An antibody Fv against a DUF960 domain-containing protein

The starting design was an antibody Fv that sat with both chains against its target, a DUF960 domain-containing protein from Bacillales. All structures and binding outcomes here were computed, not measured. Numbering runs sequentially along each chain.

Target: MFEPNKLFYMTRAIAEELPVEHQQFIVQYILKHHQQLTDYLQIFEFYIEDDQQWFIQRQEEPERETTIFVELTTARPIERKVWIMDQVDHVMMLFPEDY

Starting design: VH: QVQLVQSGAEVKKPGSSVKVSCKASGYTYNIGVISWVRQAPGQGLEYLGIIFSVDGETNYNEKFKGRVTITADKSTSTAYMELSSLRSEDTAVYYCAREYRLKNSPAGIMAVWGQGTMVTVSS VL: DVVMTQSPLSLPVTLGQPASISCRSSQSVDDIDDMSRLYWFQQRPGQSPRRLIYEISNRDSGVPDRFSGSGSGTDFTLKISRVEAEDVGVYYCMQLRKGLFTFGQGTKLEIK

Modelled complex:
């Protein structure tokens, strides 16, 4: 799943509402860790602690939860949940409400 | 192989509530993504709602006007569907269905179905 | 808001002949998110539903190759190239759109 050669698509809501820098952190995380991403649904929960950007990455099976510091250079920190779904021939980035 | 085993048949009076359970068993210990669907006698399939157990996200059919609540208990690998303010037209077989989640398998909504739970609402 | 309309609602077919079931959606399946969100289910008499086709045209494991799905936009078709006795049952299309799963009314396939 999440093979490096898959195309990444996104919903219109992601394109309009999620800053490009946050999108890029997700894509790079997936490319780096794709062999450990064994569930088609990956959860990225962006949260703010001490005015700094973090996300928690989750998958259900096998259970995996990783907390990552996000070093932002241009965007402001946000609190938002983002889903990444492997759809066989491509990968889709969406908000839960876009499902 | 994952299996979904639902709770037994129930007979309820109008105005009461029913809570149907759906236990995931087999090689999986996680509930996964559970959808609930009902079928009145001689009628078609009707969607009630969905829960994503990994993060607790839910979505419901607006037709039920907040009468439906779907929950999951990770410790028992069991999802629940509760329907309140029952009416005679709620008489139906209630199904849970799970996505299919095998290595390299596409994401699949409603791939594995429970055996169904008959709920009869009568005075 | 989505309405899924199947045609025909009753489909008597001679054994060994082809069958075709139409499904029309009031809302396009291939909207802005590029997710193919159309599914076909079979319900044999006295059984739980079984998924046959996911994402318009992909057969589930164990589904015979005589079943095929096609279509785009608002119009979709399930075809059975050669109907067998085990194919008796009710067939449902379903669309997932903005978190709402909407089934068609069902098509009852019967032999002759």
């Amino acid at each position: 799943m999440f093979e490096p050669n898959k195309l990444f698509y996104m919903t219109r809501a992601i394109a309009e509402e999620l800053p490009v820098e946050h999108q890029q952190f997700i894509v790079q995380y997936i490319l780096k860790h794709h062999q450990q991403l064994t569930d088609y649904l990956q959860i990225f929960e962006f949260y703010i602690e001490d005015d700094q950007q973090w996300f928690i990455q989750r998958q259900e099976e096998p259970e995996r939860e990783t907390t990552i510091f996000v070093e932002l250079t241009t965007a402001r920190p946000i609190e938002r949940k983002v889903w990444i779904m492997d759809q066989v021939d491509h990968v889709m980035m969406l908000f839960p409400e876009d499902y | 192989q994952v299996q979904l085993v639902q709770s037994g048949a129930e007979v309820k009076k109008p105005g009461s509530s029913v809570k149907v359970s759906c236990k995931a068993s087999g090689y999986t210990y996680n509930i996964g993504v559970i959808s609930w669907v009902r079928q009145a006698p001689g009628q078609g399939l009707e969607y009630l709602g969905i829960i994503f157990s990994v993060d607790g996200e839910t979505n419901y059919n607006e037709k039920f006007k907040g009468r439906v609540t779907i929950t999951a208990d990770k410790s028992t690998s069991t999802a629940y569907m509760e329907l309140s303010s029952l009416r005679s037209e709620d008489t139906a077989v209630y199904y849970c269905a799970r996505e299919y989640r095998l290595k390299n398998s596409p994401a699949g909504i409603m791939a594995v179905w429970g055996q169904g739970t008959m709920v009869t609402v009568s005075s | 808001d989505v309405v899924m309309t199947q045609s025909p609602l009753s489909l008597p077919v001679t054994l060994g002949q082809p069958a075709s079931i139409s499904c029309r959606s009031s809302q396009s399946v291939d909207d802005i998110d590029d997710m193919s969100r159309l599914y076909w289910f079979q319900q044999r008499p006295g059984q739980s539903p079984r998924r046959l086709i996911y994402e318009i045209s992909n057969r589930d494991s164990g589904v015979p190759d005589r079943f095929s799905g096609s279509g785009s936009g608002t119009d979709f078709t399930l075809k059975i190239s050669r109907v067998e006795a085990e194919d008796v049952g009710v067939y449902y299309c379903m669309q997932l759109r903005k978190g709402l799963f909407t089934f068609g009314q069902g098509t009852k396939l019967e032999i002759k």

Heavy-chain CDR-H2 lay across target strand residues L41, I43 and W83, with D55 and E57 of that loop forming salt bridges to target K81. CDR-H1 and CDR-H3 met the target loops carrying D39, Y40, E60 and E61. Light-chain CDR-L1 and CDR-L3 gathered around the target's last residue, Y99.

The first variant combined light-chain K98→W and G99→F, at two CDR-L3 residues that made backbone hydrogen bonds with target Y99. The modelled interaction got weaker, and the start remained the working design. The binder could no longer be placed reliably. Two adjacent aromatic rings may have crowded the loop, though neither could be blamed alone.

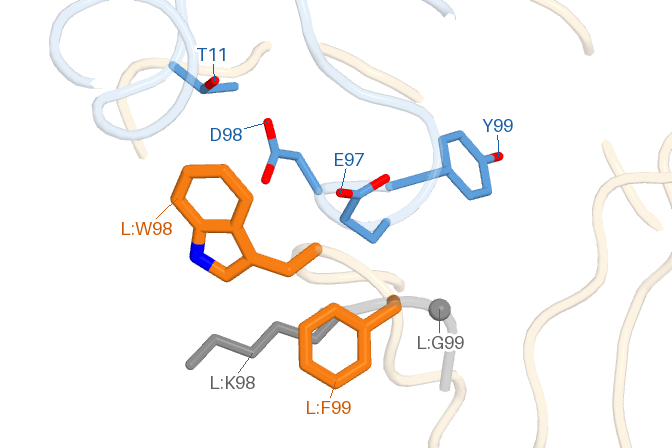
Light-chain K98→W and G99→F near target D98 and Y99, with old side chains gray, new ones orange and target residues blue. Only one of the repeated predictions is pictured each time, with dashes for its possible hydrogen bonds; some don't hold up in repeat predictions, and the text doesn't count them.

Light-chain M35→Y replaced a CDR-L1 methionine that rested against target Q87 and M92. Predicted strength was about the same, so methionine stayed. The tyrosine touched target M85, L94 and Y99 and hydrogen-bonded to Q87, but hydrogen bonds elsewhere came and went, suggesting an even trade.

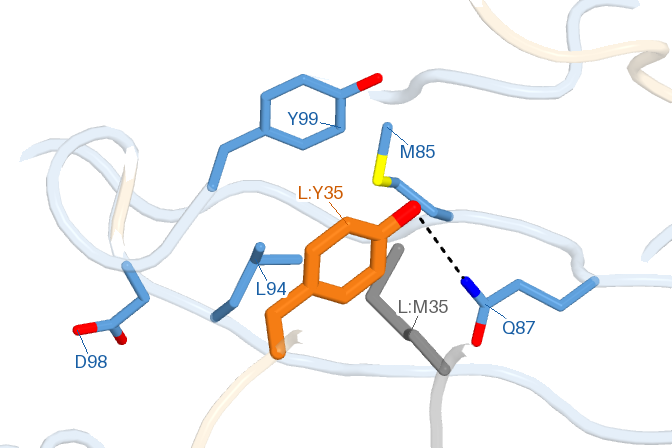
Light-chain M35→Y among target M85, Q87, L94 and Y99, with the old binder laid onto the new pose.

In CDR-H3, heavy-chain A107→V enlarged a residue that touched target Y40. This left the modelled interaction essentially unchanged and was not kept. Valine had no consistent partner on the target, so the alanine's contact probably contributed little.

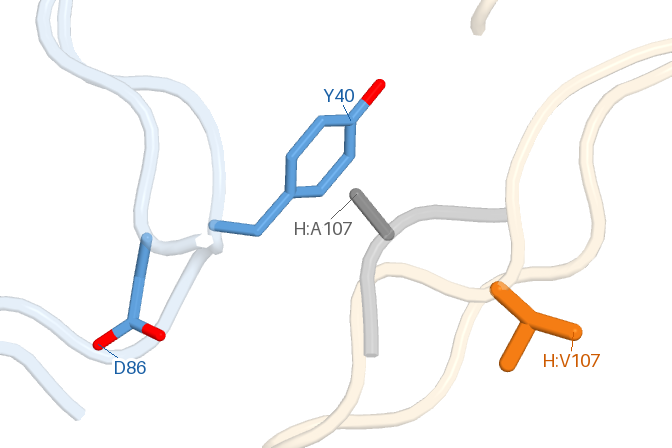
Heavy-chain A107→V with target Y40 and D86.

Next came light-chain G99→M, at the glycine whose backbone bonded to target Y99. The modelled interaction got stronger, and this became the working design. Methionine preserved that bond and packed against target W83, P96 and Y99. Its flexible, nonpolar side chain probably filled space that glycine left empty, outweighing the loss of salt bridges from heavy-chain R101 to target D39 and E60.

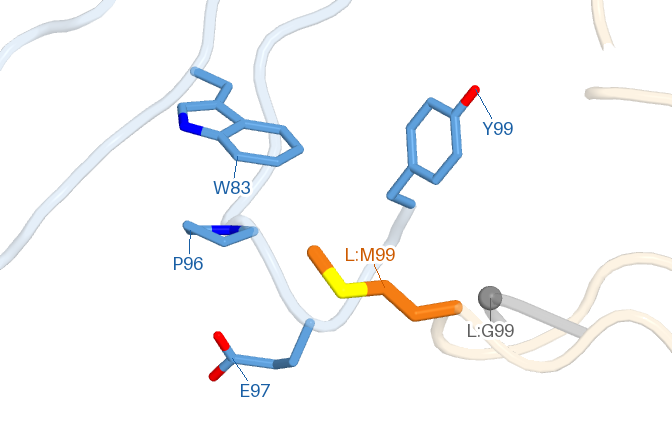
Light-chain G99→M with target W83, P96 and Y99.

Heavy-chain N30→S was paired with light-chain L96→K. The asparagine had lain against target E60 and E61, the leucine against target Y99. Together they strengthened the modelled interaction, and both were kept. Each new residue had the same partners as before, so the contacts offered little explanation. Lysine may have suited the acidic end of the target chain, but this variant could not apportion credit.

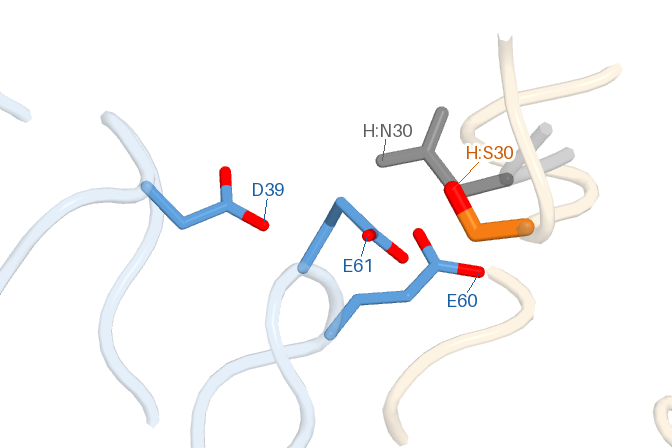
Heavy-chain N30→S with target D39, E60 and E61.

Heavy-chain S105→I altered a CDR-H3 serine that only grazed target Y40. The result was a stronger modelled interaction, and isoleucine joined the working design. It merely brushed target V88, while heavy-chain R101 gained packing against target Y40. With so little direct contact, the benefit may have come from how the loop sat.

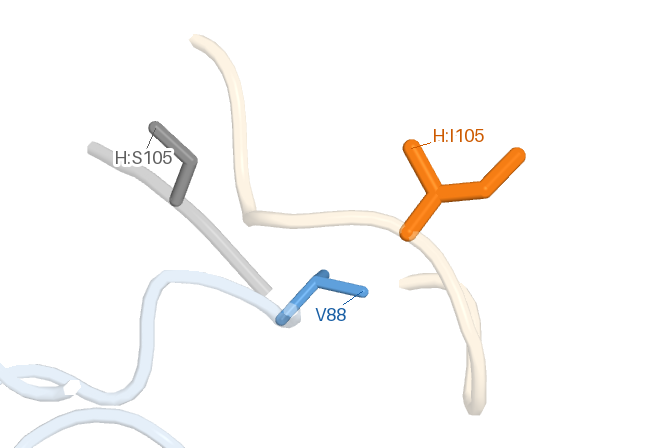
Heavy-chain S105→I near target V88, with the old binder laid onto the new pose.

Heavy-chain F52→V and light-chain F101→L removed two rings, the first touching target W83 and Y99 and the second touching Y99. The modelled interaction became much weaker, and the pair was dropped. Valine still reached target W83, but neither replacement held Y99. Lost aromatic packing around that tyrosine was a likely cause.

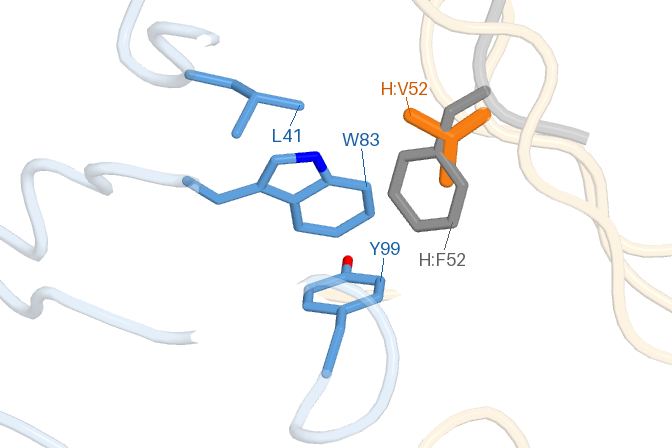
Heavy-chain F52→V with target L41, W83 and Y99.

Heavy-chain I109→Y came with light-chain R37→L. The isoleucine had contacted target Y99, and the arginine had hydrogen-bonded to target Q87. Predicted binding weakened sharply, so neither was kept. The new tyrosine packed and hydrogen-bonded with target Y99, but leucine made no lasting contact, and light-chain K98 lost its backbone bond to Y99. Crowding, loss of the arginine, or both could have been responsible.

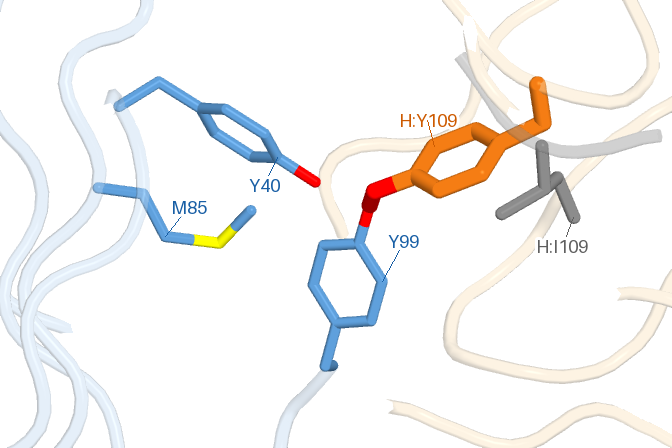
Heavy-chain I109→Y with target Y40, M85 and Y99.

Another variant joined heavy-chain P106→L to light-chain M35→Y. The proline had skimmed target V88, while the methionine lay against target Q87, M92, L94 and Y99. A far weaker modelled interaction ruled the pair out, and no dependable pose emerged. Since the tyrosine alone had been neutral in an earlier background, suspicion fell on losing a proline that shaped CDR-H3, or on the combination.

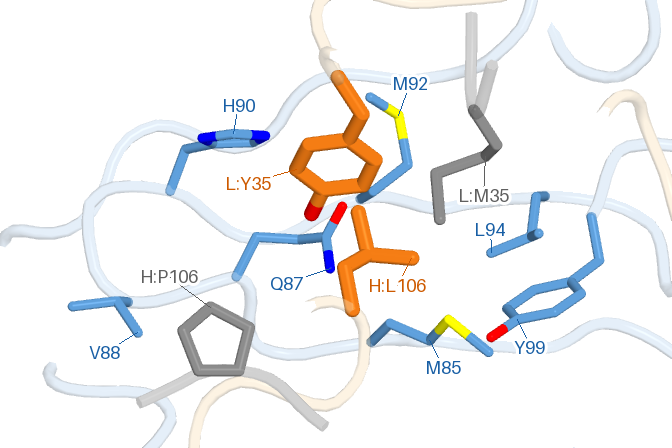
Heavy-chain P106→L and light-chain M35→Y near target Q87, V88 and M92, with the variant laid onto the earlier design's pose.

Heavy-chain G32→K and I109→G changed a glycine whose backbone bonded to target E60 and the isoleucine beside target Y99. The modelled interaction weakened, leaving the working design as it was. Lysine formed salt bridges with target D39 and E61 but gave up the backbone bond, and the new glycine made no steady contact. The added charge pairs apparently did not repay those losses.

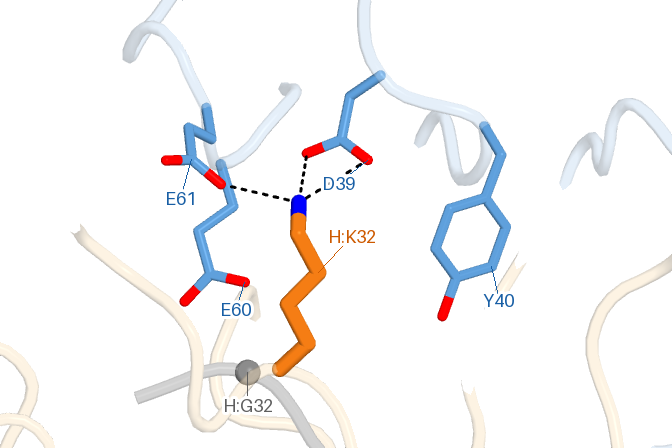
Heavy-chain G32→K with target D39, E60 and E61.

Heavy-chain D55→P replaced an aspartate that packed against target I43, K81 and W83, with a salt bridge to K81 and a hydrogen bond to W83. Binding was predicted to be weaker, and aspartate stayed. Proline still touched target I43 and W83 but could supply neither polar interaction, which probably explained the decline.

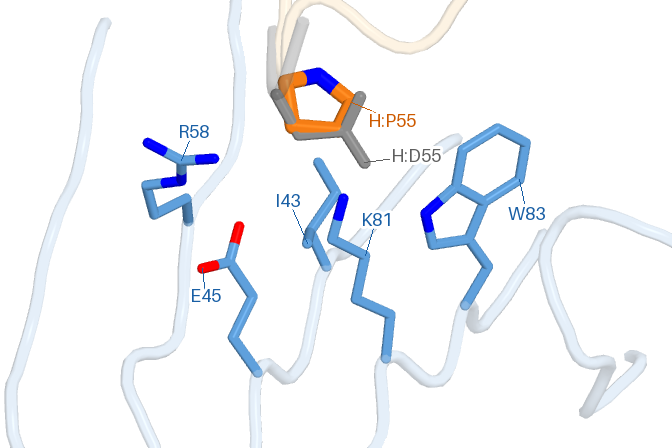
Heavy-chain D55→P with target I43, K81 and W83.

Heavy-chain I109→P was then combined with light-chain D34→L. The isoleucine had packed against target Y99, whereas the aspartate had no regular partner. The modelled interaction grew stronger, and both mutations were carried forward. Proline only lightly met target Y99, as leucine did target M92, and heavy-chain R101 gained a salt bridge to target E61. A stiffer CDR-H3 or less negative charge facing an acidic target might have helped, but the two were not separated.

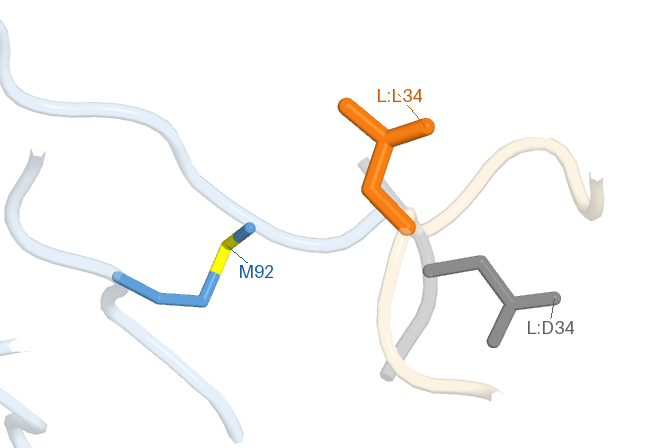
Light-chain D34→L with target M92.

Heavy-chain G32→R and V54→F enlarged the glycine bonded to target E60 and a valine touching target I43, Q59 and E60. This variant was weaker in the model and was set aside. Arginine paired with target E61, and phenylalanine extended its reach to target R58 and E63. However, the glycine's backbone bond disappeared and heavy-chain F52 left target L41, suggesting that the bulk disturbed the existing fit.

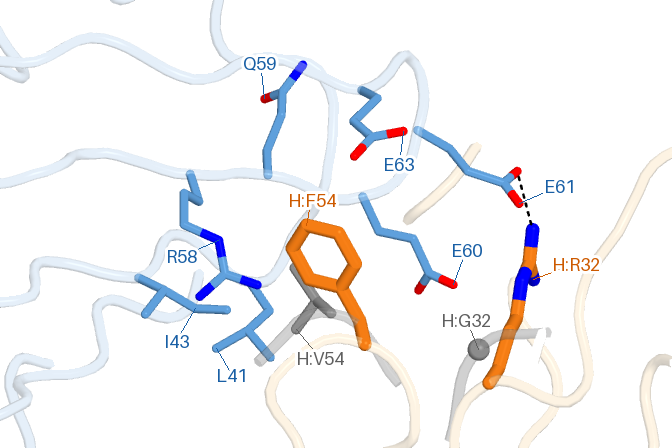
Heavy-chain G32→R and V54→F with target I43, R58, E60 and E61.

Light-chain K96→M exchanged the lysine beside target Y99 for an uncharged residue of similar shape. The modelled interaction got much weaker, so lysine was retained. Methionine still packed against target Y99, but heavy-chain R101 lost its salt bridges to target D39 and E60. Positive charge therefore seemed to matter here, consistent with the earlier gain when lysine replaced leucine in a double mutation.

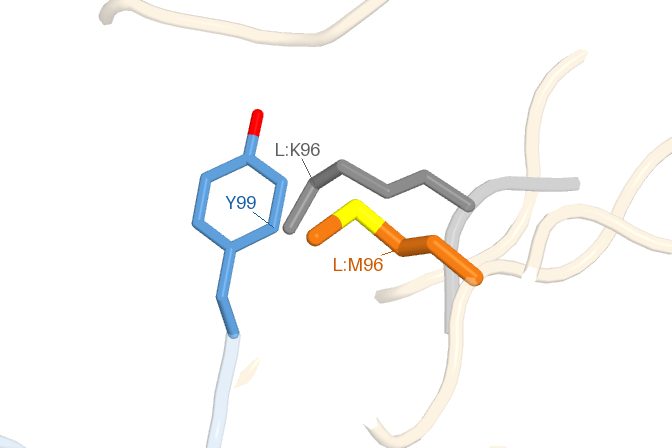
Light-chain K96→M with target Y99.

Heavy-chain G32→Y was a single mutation of the glycine bonded to target E60. It weakened the modelled interaction and was not adopted. Tyrosine kept the backbone bond, packed against target E60 and E61 and hydrogen-bonded to E61, while heavy-chain R101 lost its salt bridge to that glutamate. As with lysine and arginine, a large side chain here may have cost its neighbours more than it added.

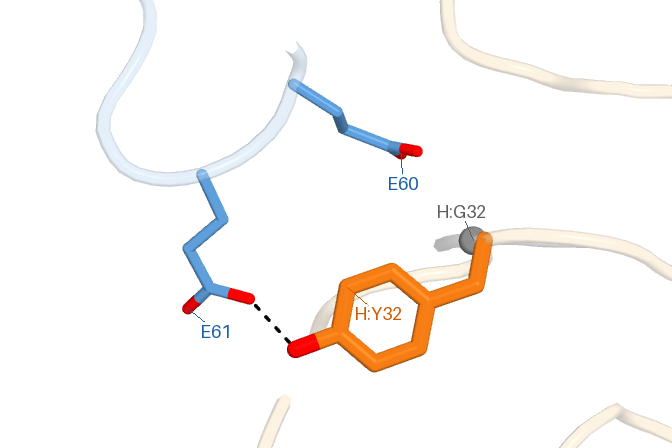
Heavy-chain G32→Y with target E60 and E61.

Heavy-chain I31→A shortened a residue in only marginal contact with target E60. The modelled interaction came out weaker, and isoleucine remained. Alanine was just as marginal, but heavy-chain R101 lost its bridge to target E61 and heavy-chain A107 left target Y40. The isoleucine may have supported the neighbouring loop.

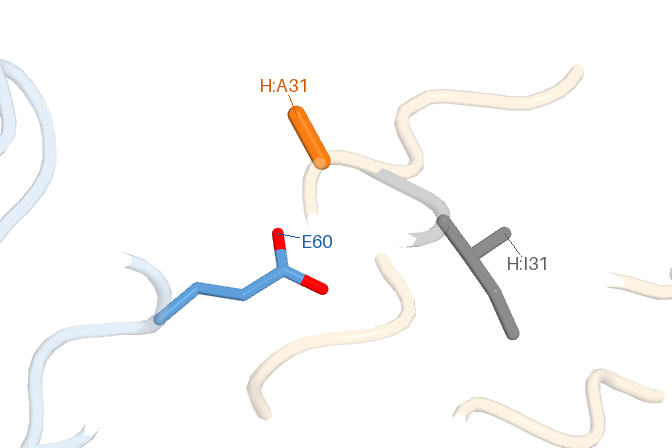
Heavy-chain I31→A with target E60.

Heavy-chain Y29→S removed a ring that scarcely reached target E61. The modelled interaction held about steady, and the working design did not change. Serine made no stable contact, and the bridge from heavy-chain R101 to target E61 vanished again. That bridge alone was thus unlikely to explain the two preceding declines.

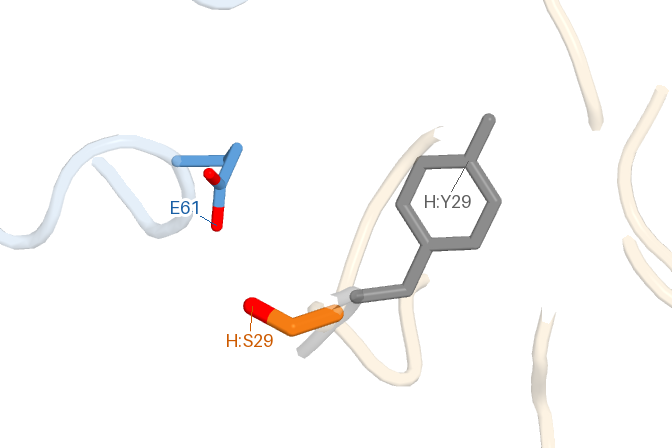
Heavy-chain Y29→S with target E61.

Heavy-chain V33→Y enlarged a valine at the fringe of target Y40. The modelled interaction was far weaker, and valine was kept. Tyrosine reached target Y99, while heavy-chain R101 traded its salt bridges with target D39 and E60 for one with target D86. The ring probably forced a rearrangement of CDR-H3.

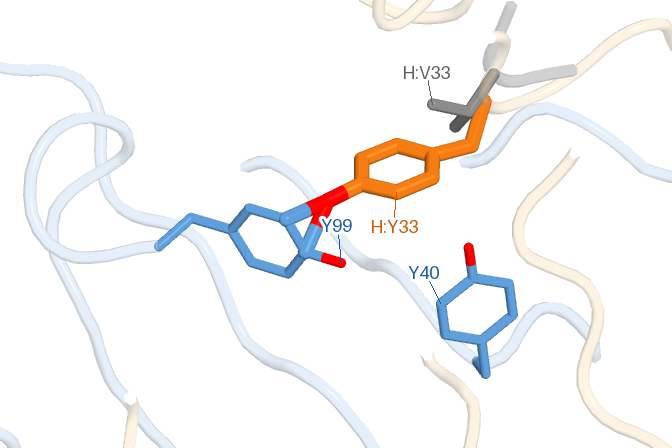
Heavy-chain V33→Y with target Y40 and Y99.

The best design overall carried heavy-chain N30→S, S105→I and I109→P with light-chain D34→L, L96→K and G99→M. Its modelled interaction was far stronger than that of the start, and its interface was predicted with confidence.

Final design: VH: QVQLVQSGAEVKKPGSSVKVSCKASGYTYSIGVISWVRQAPGQGLEYLGIIFSVDGETNYNEKFKGRVTITADKSTSTAYMELSSLRSEDTAVYYCAREYRLKNIPAGPMAVWGQGTMVTVSS VL: DVVMTQSPLSLPVTLGQPASISCRSSQSVDDIDLMSRLYWFQQRPGQSPRRLIYEISNRDSGVPDRFSGSGSGTDFTLKISRVEAEDVGVYYCMQKRKMLFTFGQGTKLEIK

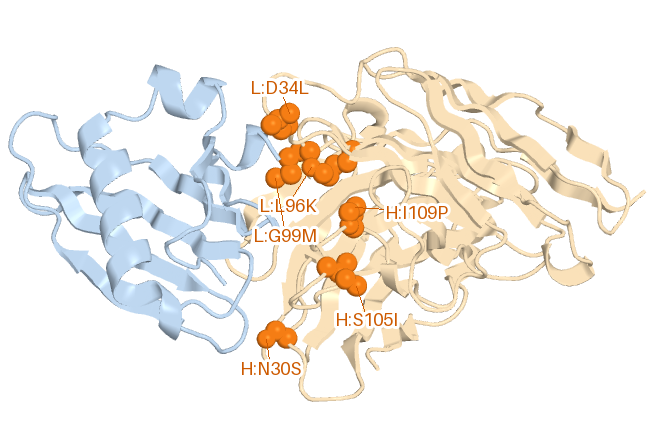
The whole final complex, with the target pale blue, the binder pale orange and side chains that differ from the start as orange spheres.

The predictions favored a binder that enclosed target Y99 and covered W83 and P96. That meant an aromatic ring at heavy-chain 52, a flexible nonpolar methionine at light-chain 99, a positive lysine at light-chain 96, and backbone hydrogen bonds from light-chain 98 and 99. They also favored matched charges, with heavy-chain D55 and E57 facing target K81 and heavy-chain R101 facing target D39, E60 and E61, although of these three only D55 was mutated. At the edges of the contact, they preferred isoleucine at heavy-chain 31 and 105.

The changes to avoid were large side chains at heavy-chain 32 and 33 and loss of the charged residues at heavy-chain 55 and light-chain 96. On the less certain evidence of paired mutations, so were adjacent aromatics at light-chain 98 and 99 and removal of heavy-chain F52 or P106, or light-chain R37 or F101. Extra contacts often failed to strengthen predicted binding when existing ones were displaced.